The target is the TonB C-terminal domain-containing protein from Sorangium cellulosum.

Target sequence: MLLPKVPRPTREGGATAAAITAQPGAAQPGAPRPFDHAAAHAALQRKGSTAPIHCRGKEGPKAVTARVYFNPAGAVQRISVEPRVAMTPAGTCVQMVLSSARVPAFDGNELQEVSTTVALE

Starting minibinder sequence: VRDFYGDNDWNGAGQTLAQRLINAMRRLAREFLARVAGASAASSAAARATRLRELRRYMYRELAREEPRLRKQMEQFSDPLLDDFLEDLLQ

This is the structural model for those sequences.
């Protein structure tokens, strides 16, 4: 009676049993897409850099601070500007300039706020 | 997305004329695209420029009908700024 003592027979059987019982917390398909804050600031800086050309000569402050709200599709949903500034031609022009900014789409149902300051020089 | 319509007040003020215009322009662009078959912007530079002029004309007409103050506000923007904004809406 020959019983082979094979040091490696457990590889295949153990792996199968372990795979069934120890489902690792494997990441779900479609990895999370967090809001990319750096991309948002870069997009707003790029759009804002055109304001000295587009908003030249507009009455109002020479710099406008805006809170920009991105929807999950990555589009600007809304922009908030200080009320005194929002009523000025400069504030209106900056809102238009920033409204076409885009970021990568992200998960969730909430707006993501990013503040930026746009010079009109 | 549905819960995003809270008031946008830096200091508690309501929606500004600029924000109303931007929202109206976005709505009108969607309506324009829904009526125009072949909304692709990939054809040519000339075809794209024609599409932008048609969209702008549509917006001026509809704003004059709905709220003339918004049309007057839209007239304050330069053509290059409007083109930049409208190109992004046509994507």
């Amino acid at each position: 009676m020959l019983l082979p003592k094979v040091p490696r027979p457990t590889r295949e059987g153990g792996a199968t049993a372990a795979a069934i019982t120890a489902q690792p917390g494997a990441a779900q398909p479609g990895a999370p897409r967090p809001f990319d804050h750096a991309a948002a600031h870069a997009a707003l800086q790029r759009k804002g850099s055109t304001a000295p050309i587009h908003c030249r000569g507009k009455e109002g402050p020479k710099a406008v601070t805006a809170r920009v709200y991105f929807n999950p599709a990555g589009a600007v949903q809304r922009i908030s500007v200080e009320p005194r500034v929002a009523m000025t031609p400069a504030g209106t022009c900056v809102q238009m300039v920033l409204s076409s900014a885009r970021v990568p789409a992200f998960d969730g149902n909430e707006l993501q706020e990013v503040s930026t300051t746009v010079a009109l020089e | 997305v549905r819960d995003f319509y809270g008031d946008n007040d830096w200091n508690g003020a309501g929606q500004t004329l600029a924000q109303r215009l931007i929202n109206a322009m976005r709505r009108l662009a969607r309506e324009f695209l829904a009526r125009v078959a072949g909304a692709s912007a990939a054809s040519s530079a000339a075809a794209r420029a024609t599409r932008l002029r048609e969209l702008r004309r549509y917006m001026y007409r509809e704003l004059a009908r709905e709220e003339p103050r918004l049309r007057k506000q839209m007239e304050q923007f330069s053509d290059p700024l409007l083109d930049d904004f409208l190109e992004d809406l046509l994507q």

All structures and changes in binding described here are computed predictions, not measurements.

The first mutant changes Ile22 to Val in the binder's first helix, where the isoleucine rests against Met96 and Ser99 on a target helix. Predicted binding is about the same. Valine, one carbon smaller, keeps Ser99 but no longer reaches Met96, and the binder settles a little differently. This contact with Met96 seems dispensable, perhaps because other binder residues also cover it. With nothing gained, the starting design remains the parent sequence.

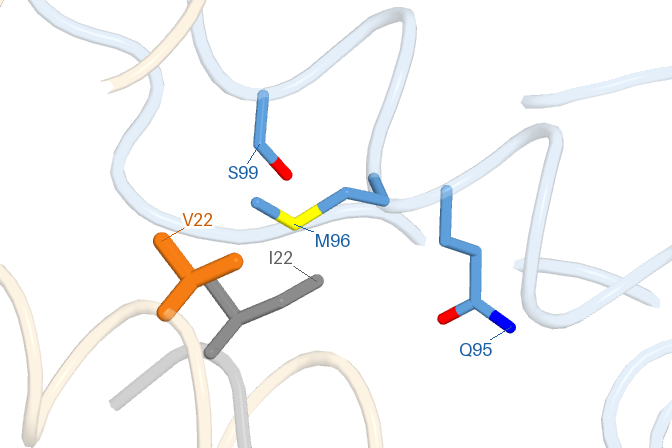
Ile22 to Val, with the old side chain in gray, the new one in orange, and the target's Gln95, Met96 and Ser99 in blue. Only one of the repeated predictions is pictured each time, with dashes for its possible hydrogen bonds; the text follows the consensus of the predictions, so the two can differ.

Next comes Gln76 to Phe, in the binder's third helix. The glutamine uses its backbone to form a hydrogen bond with the target's Lys58. This mutant is predicted to bind far worse. The bond survives, as it needs no particular side chain, so the contacts do not explain the loss. The binder does move, possibly because a bulky aromatic ring is hard to accommodate where a flexible polar group was. Gln76 stays.

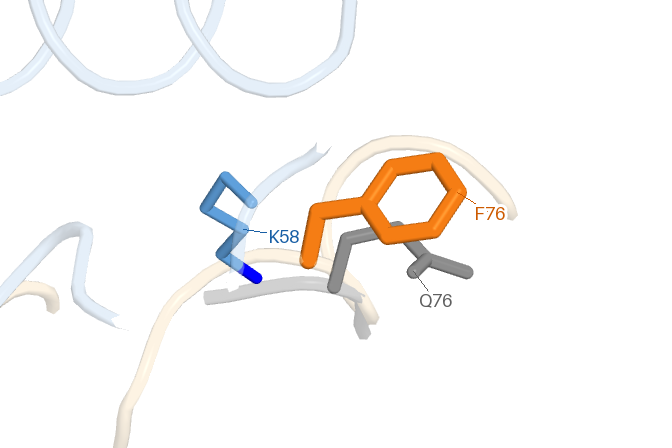
Gln76 to Phe, shown with the target's Lys58.

Arg26 to Lys alters a residue in the first helix that hydrogen-bonds to the backbone of the target's Val76 and Ser99. The substitution is predicted to boost binding. Lysine keeps both bonds as the binder repositions. Elsewhere, the binder's Asp84 gains a hydrogen bond to the target's His54, while its Trp10 loses touch with the target's Val81. Both arginine and lysine can donate to backbone carbonyls, but lysine's compact tip may do so while letting the rest of the binder sit more comfortably. The parent sequence now carries Lys26.

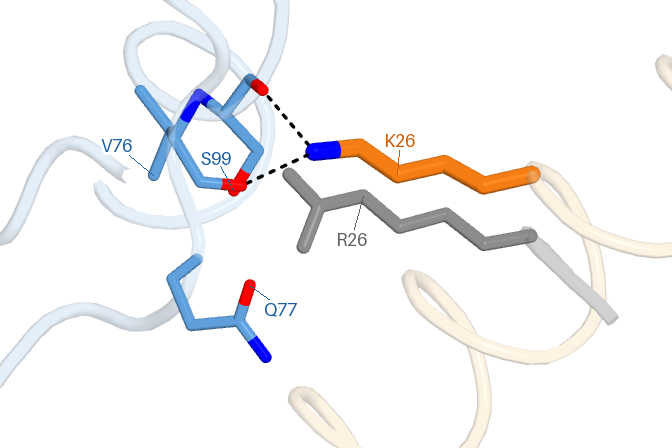
Arg26 to Lys, with Val76, Gln77 and Ser99 of the target.

Phe4 to Ala removes an aromatic ring from the loop at the binder's N-terminus, where it has no lasting contact with the target. No real change in binding is predicted. Alanine makes no contact either, which suggests that the ring adds little to the interface. The parent sequence keeps Phe4.

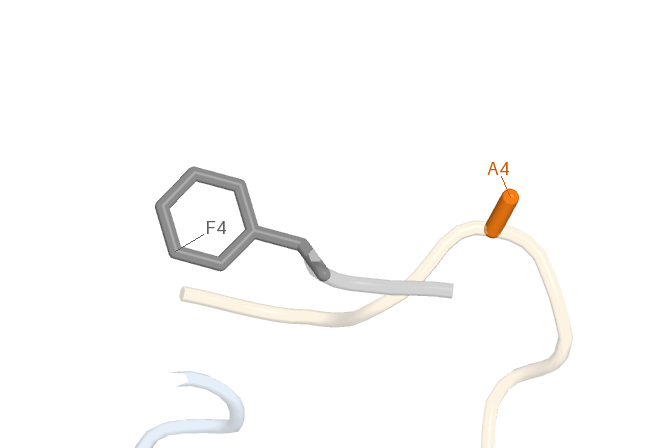
Phe4 to Ala, with the old binder overlaid on the new pose and no target residue near enough to draw.

In the same loop, Arg2 to Asn replaces a residue that also stays clear of the target. The predicted effect is neutral. Asparagine is equally uninvolved, so the positive charge apparently has no partner to lose, and the substitution is set aside.

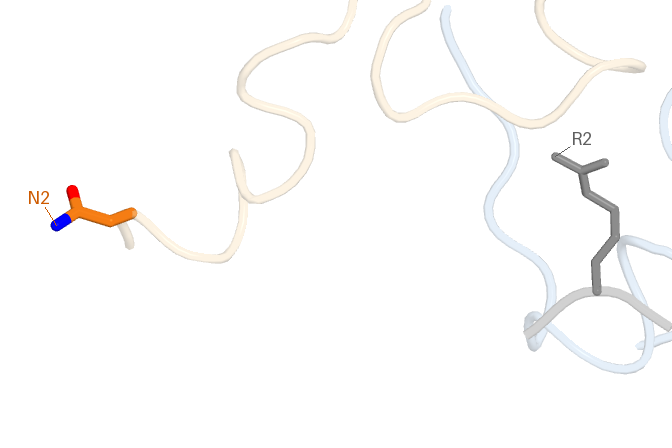
Arg2 to Asn, with the earlier binder superimposed on the new pose and no target residue in range.

The following mutant takes Asp7 to Gly, at another loop position with no persistent hold on the target. It is expected neither to help nor to hurt. Glycine removes a negative charge and allows more backbone freedom, but it forms no contact, and neither property seems to matter here. Asp7 is retained.

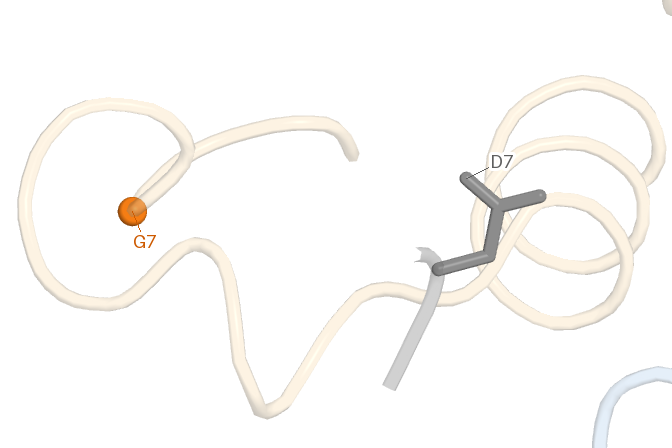
Asp7 to Gly, with the old binder aligned to the new pose and no target residue close by.

Pro80 to Ala falls at the start of the binder's fourth helix, where the proline only grazes the target's His54. The mutant is predicted to bind about as well as the parent sequence. Alanine brushes His54 in the same way. Both residues are comfortable in the first turn of a helix, which may be why they are interchangeable. Pro80 remains.

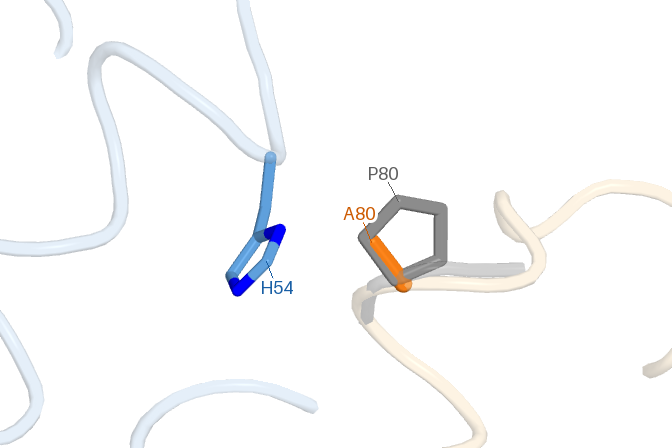
Pro80 to Ala, next to the target's His54.

Back in the first helix, Asn23 to Thr changes a residue in slight contact with Gln77, on a target strand. Predicted binding holds level. Threonine gives up that faint contact, which was probably worth little, and the parent sequence is unchanged.

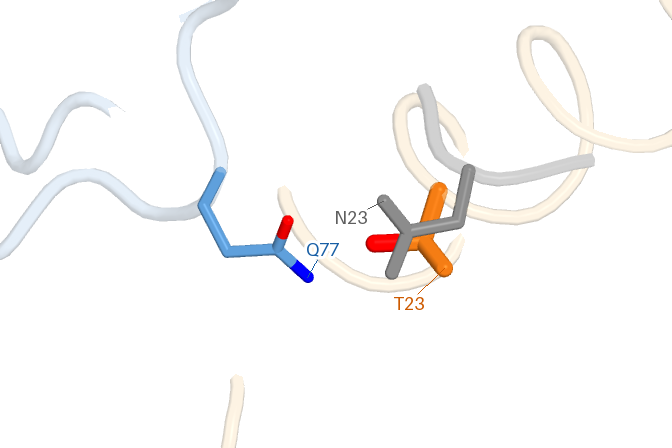
Asn23 to Thr, shown with the target's Gln77.

One helical turn earlier is Gln19 to Lys. The glutamine forms a hydrogen bond with the backbone of Ile79, on the same target strand. The predicted effect is strongly negative. Lysine loses that bond and merely skims the target's Gln95, and a new contact between the binder's Phe4 and the target's Glu82 does not compensate. A glutamine amide can both donate and accept hydrogen bonds, which suits the exposed backbone of a strand. Lysine is longer and can only donate, so it probably cannot match this site, although it works at position 26. Gln19 is kept.

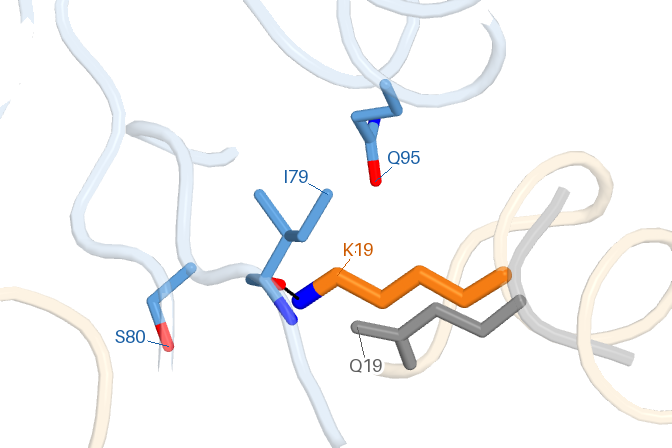
Gln19 to Lys, with the target's Ile79, Ser80 and Gln95.

Phe77 to Met lies in the loop after the binder's third helix, where the ring sits against Thr92 and Met96 of the target helix. This substitution is expected to hurt binding badly. Methionine holds on to Met96 but loses Thr92. The binder rearranges, and its Leu21 comes against Met96 while its Phe85 comes away. Both the old and new side chains are hydrophobic, so shape is the likely issue: a broad, rigid ring can span neighbouring turns of a helix in a way that a thin, flexible chain may not. The parent sequence retains Phe77.

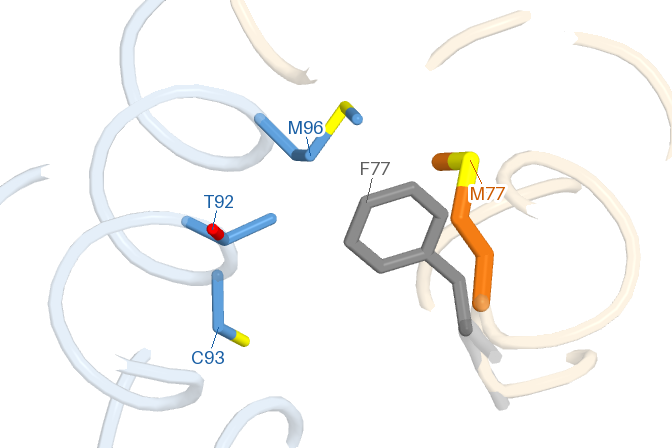
Phe77 to Met, beside Thr92, Cys93 and Met96 of the target.

Ala18 to Ile enlarges a side chain in the first helix that touches the target's Thr92. The mutant is predicted to bind better. Isoleucine contacts both Thr92 and Gln95, and as the binder adjusts, its Phe77 also reaches the target's Cys93. The alanine probably left unused room that a branched hydrocarbon can fill. Threonine and glutamine are polar, but their methyl and methylene groups still offer surface for such packing. Ile18 joins Lys26 in the parent sequence.

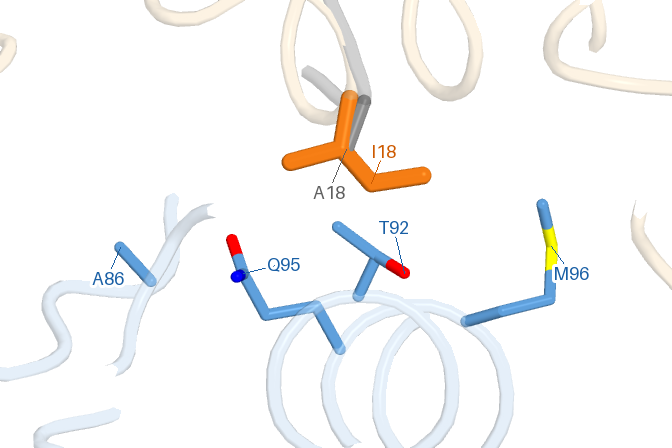
Ala18 to Ile, with the target's Ala86, Thr92, Gln95 and Met96.

Arg2 to Asn is now tried on this updated parent sequence, in which the arginine still has no regular partner on the target. The predicted effect is negligible. As before, asparagine finds nothing to contact, so the adjustment around position 18 does not appear to have brought this end of the chain into play. Arg2 stays.

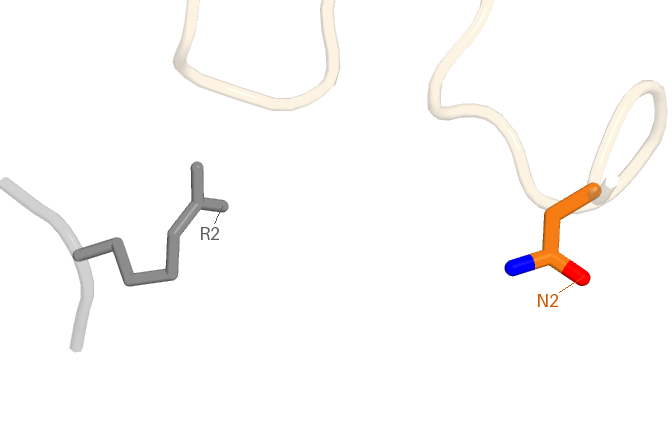
Arg2 to Asn in the Ile18 background, with the old binder overlaid on the new pose and no target residue nearby.

Asp88 to Asn removes a charge from the fourth helix while preserving the side chain's shape. The aspartate forms a salt bridge with the target's Lys47, and both hydrogen-bonds to and leans against its Ser100. The substitution is predicted to diminish binding. Asparagine still touches Ser100 but makes neither polar interaction. The binder's Asp84 takes up a salt bridge with Lys47, yet the binder moves and other contacts lapse: its Thr16, Ile22 and Lys26 part from the target's Met87, Gln95 and Ser99, respectively. The carboxylate therefore seems to anchor this end of the interface and help keep the rest aligned. Asp88 is preserved.

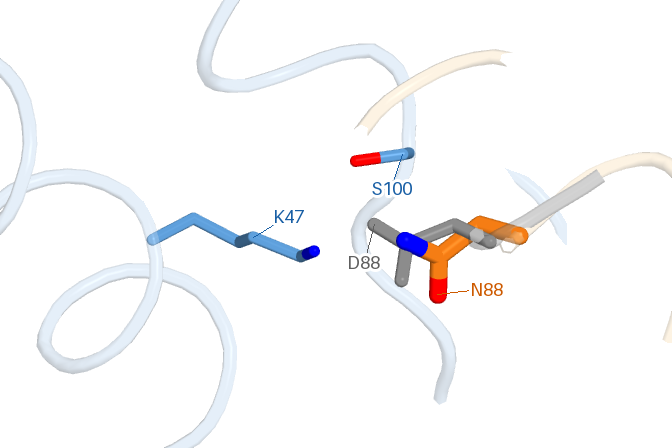
Asp88 to Asn, shown with the target's Lys47 and Ser100.

The next mutant has Leu21 to Ile, at a position in the first helix that only lightly meets the target's Met96. Its predicted effect is negative. Isoleucine loses that contact, and the binder takes up a different position in which its Gln19 no longer bonds to the target's Ile79 backbone. The binder's Ile22 also leaves the target's Gln95, and its Phe77 leaves Thr92. Isoleucine branches closer to the backbone than leucine, which may disturb how this helix packs and presents its other side chains. A residue with little direct contact can evidently still matter, and Leu21 is kept.

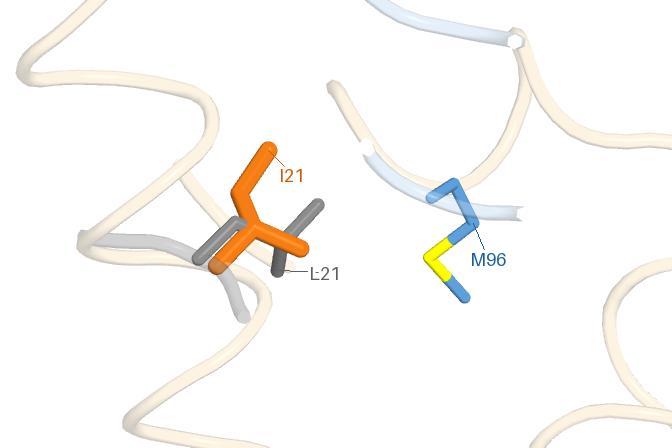
Leu21 to Ile, near the target's Met96.

Phe4 to Ala returns, this time alongside Ile18, with the phenylalanine still making no sustained contact with the target. Binding is predicted to be essentially unchanged. The binder's placement alters, but alanine remains out of contact, supporting the view that this ring is not needed for the interface. The substitution is not adopted.

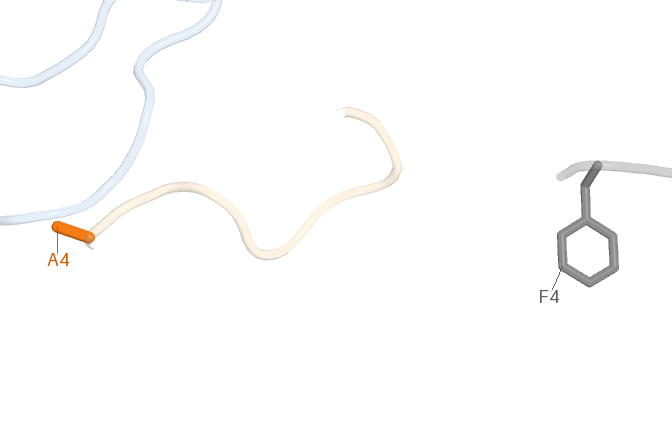
Phe4 to Ala in the Ile18 background, with the previous binder superimposed on the new pose and no target residue in range.

Ser40 to Ala removes a hydroxyl from a binder loop that does not engage the target. The mutant is expected to bind much as the parent sequence does. Alanine makes no contact of its own. The binder's Thr16 slips off the target's Met87, which suggests that this contact counts for little by itself. Ser40 remains.

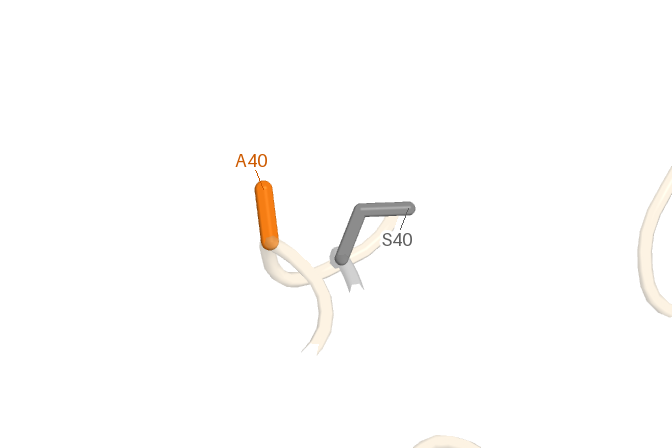
Ser40 to Ala, with no target residue close enough to show.

Ile18 to Glu puts an acidic side chain where isoleucine nestles against the target's Thr92 and Gln95. This mutant is predicted to bind much worse. Glutamate still touches Thr92 and even hydrogen-bonds to it, but loses Gln95. As the binder moves, its Thr16, Ile22 and Phe77 lose the target's Met87, Gln95 and Cys93, respectively. Drawing a charge partly out of water is costly, and one hydrogen bond probably cannot repay that cost along with the lost packing. Taken together, alanine, isoleucine and glutamate suggest that this site rewards nonpolar bulk rather than size alone. The parent sequence keeps Ile18.

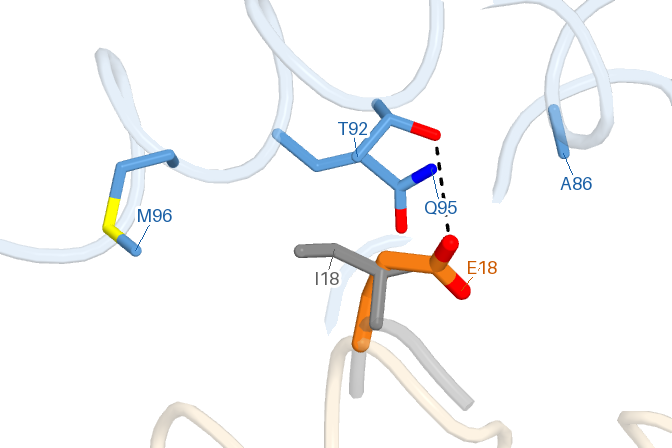
Ile18 to Glu, among the target's Ala86, Thr92, Gln95 and Met96.

In the third helix, Gln73 to Tyr replaces a residue that just brushes the target's Thr92. The predicted effect is about nil. Tyrosine makes glancing contact with the target's Met87 and Thr92, while the binder's Phe77 loses the target's Cys93. The ring seems to lie at the rim of the interface, where extra bulk buries little surface. Gln73 stays.

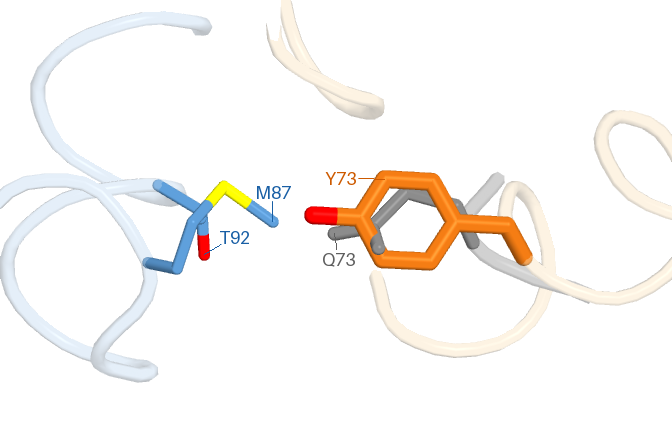
Gln73 to Tyr, with the target's Met87 and Thr92.

Ser78 to Thr adds a methyl group in the loop before the fourth helix, where serine has a marginal contact with the target's His54. Predicted binding hardly moves. Threonine meets His54 just as lightly, so the extra methyl apparently finds nothing to fill, and Ser78 is retained.

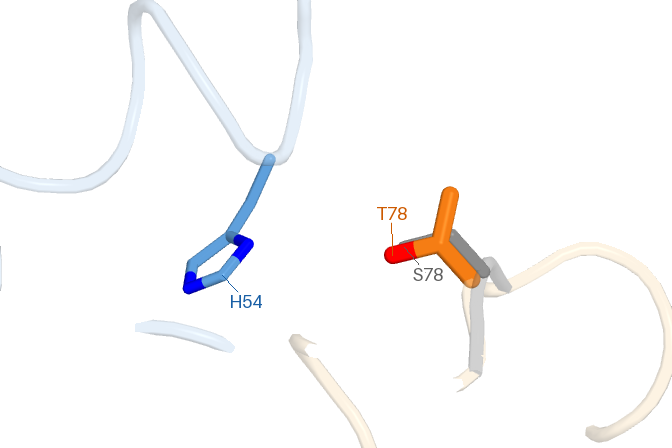
Ser78 to Thr, beside the target's His54.

The best design overall is the parent sequence carrying Arg26 to Lys and Ala18 to Ile. It is predicted to bind far better than the starting design, and its interface is modelled with confidence.

Final minibinder sequence: VRDFYGDNDWNGAGQTLIQRLINAMKRLAREFLARVAGASAASSAAARATRLRELRRYMYRELAREEPRLRKQMEQFSDPLLDDFLEDLLQ

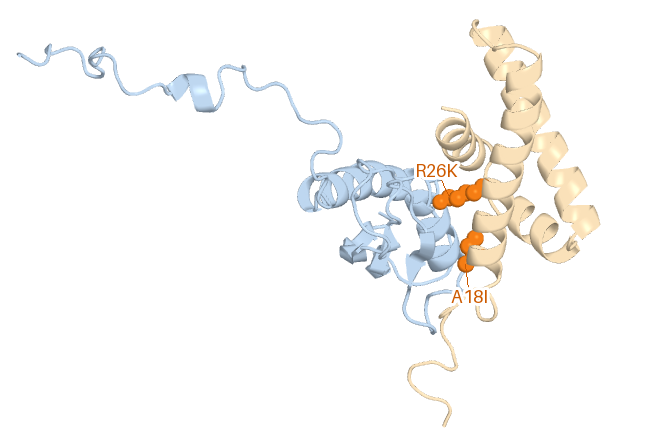
The final complex, with the target in pale blue, the binder in pale orange, and the substituted Ile18 and Lys26 side chains as orange spheres.

For this target, the predictions favor a binder that covers the helix running from Thr92 to Ser99 with well-fitted hydrophobic side chains. Binder position 18 does best with a branched nonpolar residue against the target's Thr92 and Gln95, and position 77 with an aromatic ring across Thr92, Cys93 and Met96. The binder's Ile22, Leu81 and Phe85 complete the cover around the target's Met96. Position 22 tolerates valine, while the other two are untested. Position 21 prefers leucine to isoleucine despite its slight contact.

Around that patch, the predictions favor specific polar partners: glutamine at binder position 19 for the backbone of the target's Ile79, lysine at 26 for the backbone of Val76 and Ser99, and aspartate at 88 for Lys47 and Ser100. The modelled interface also includes hydrogen bonds from the binder's Asp84 to the target's His54 and from its Gln76 backbone to the target's Lys58.

The predictions argue against an acidic residue at binder position 18, lysine at 19, phenylalanine at 76, methionine at 77 and loss of the charge at 88. The substitutions tried at positions 2, 4, 7, 23, 40, 73, 78 and 80, all at the edge of the interface or away from it, are expected to make little difference.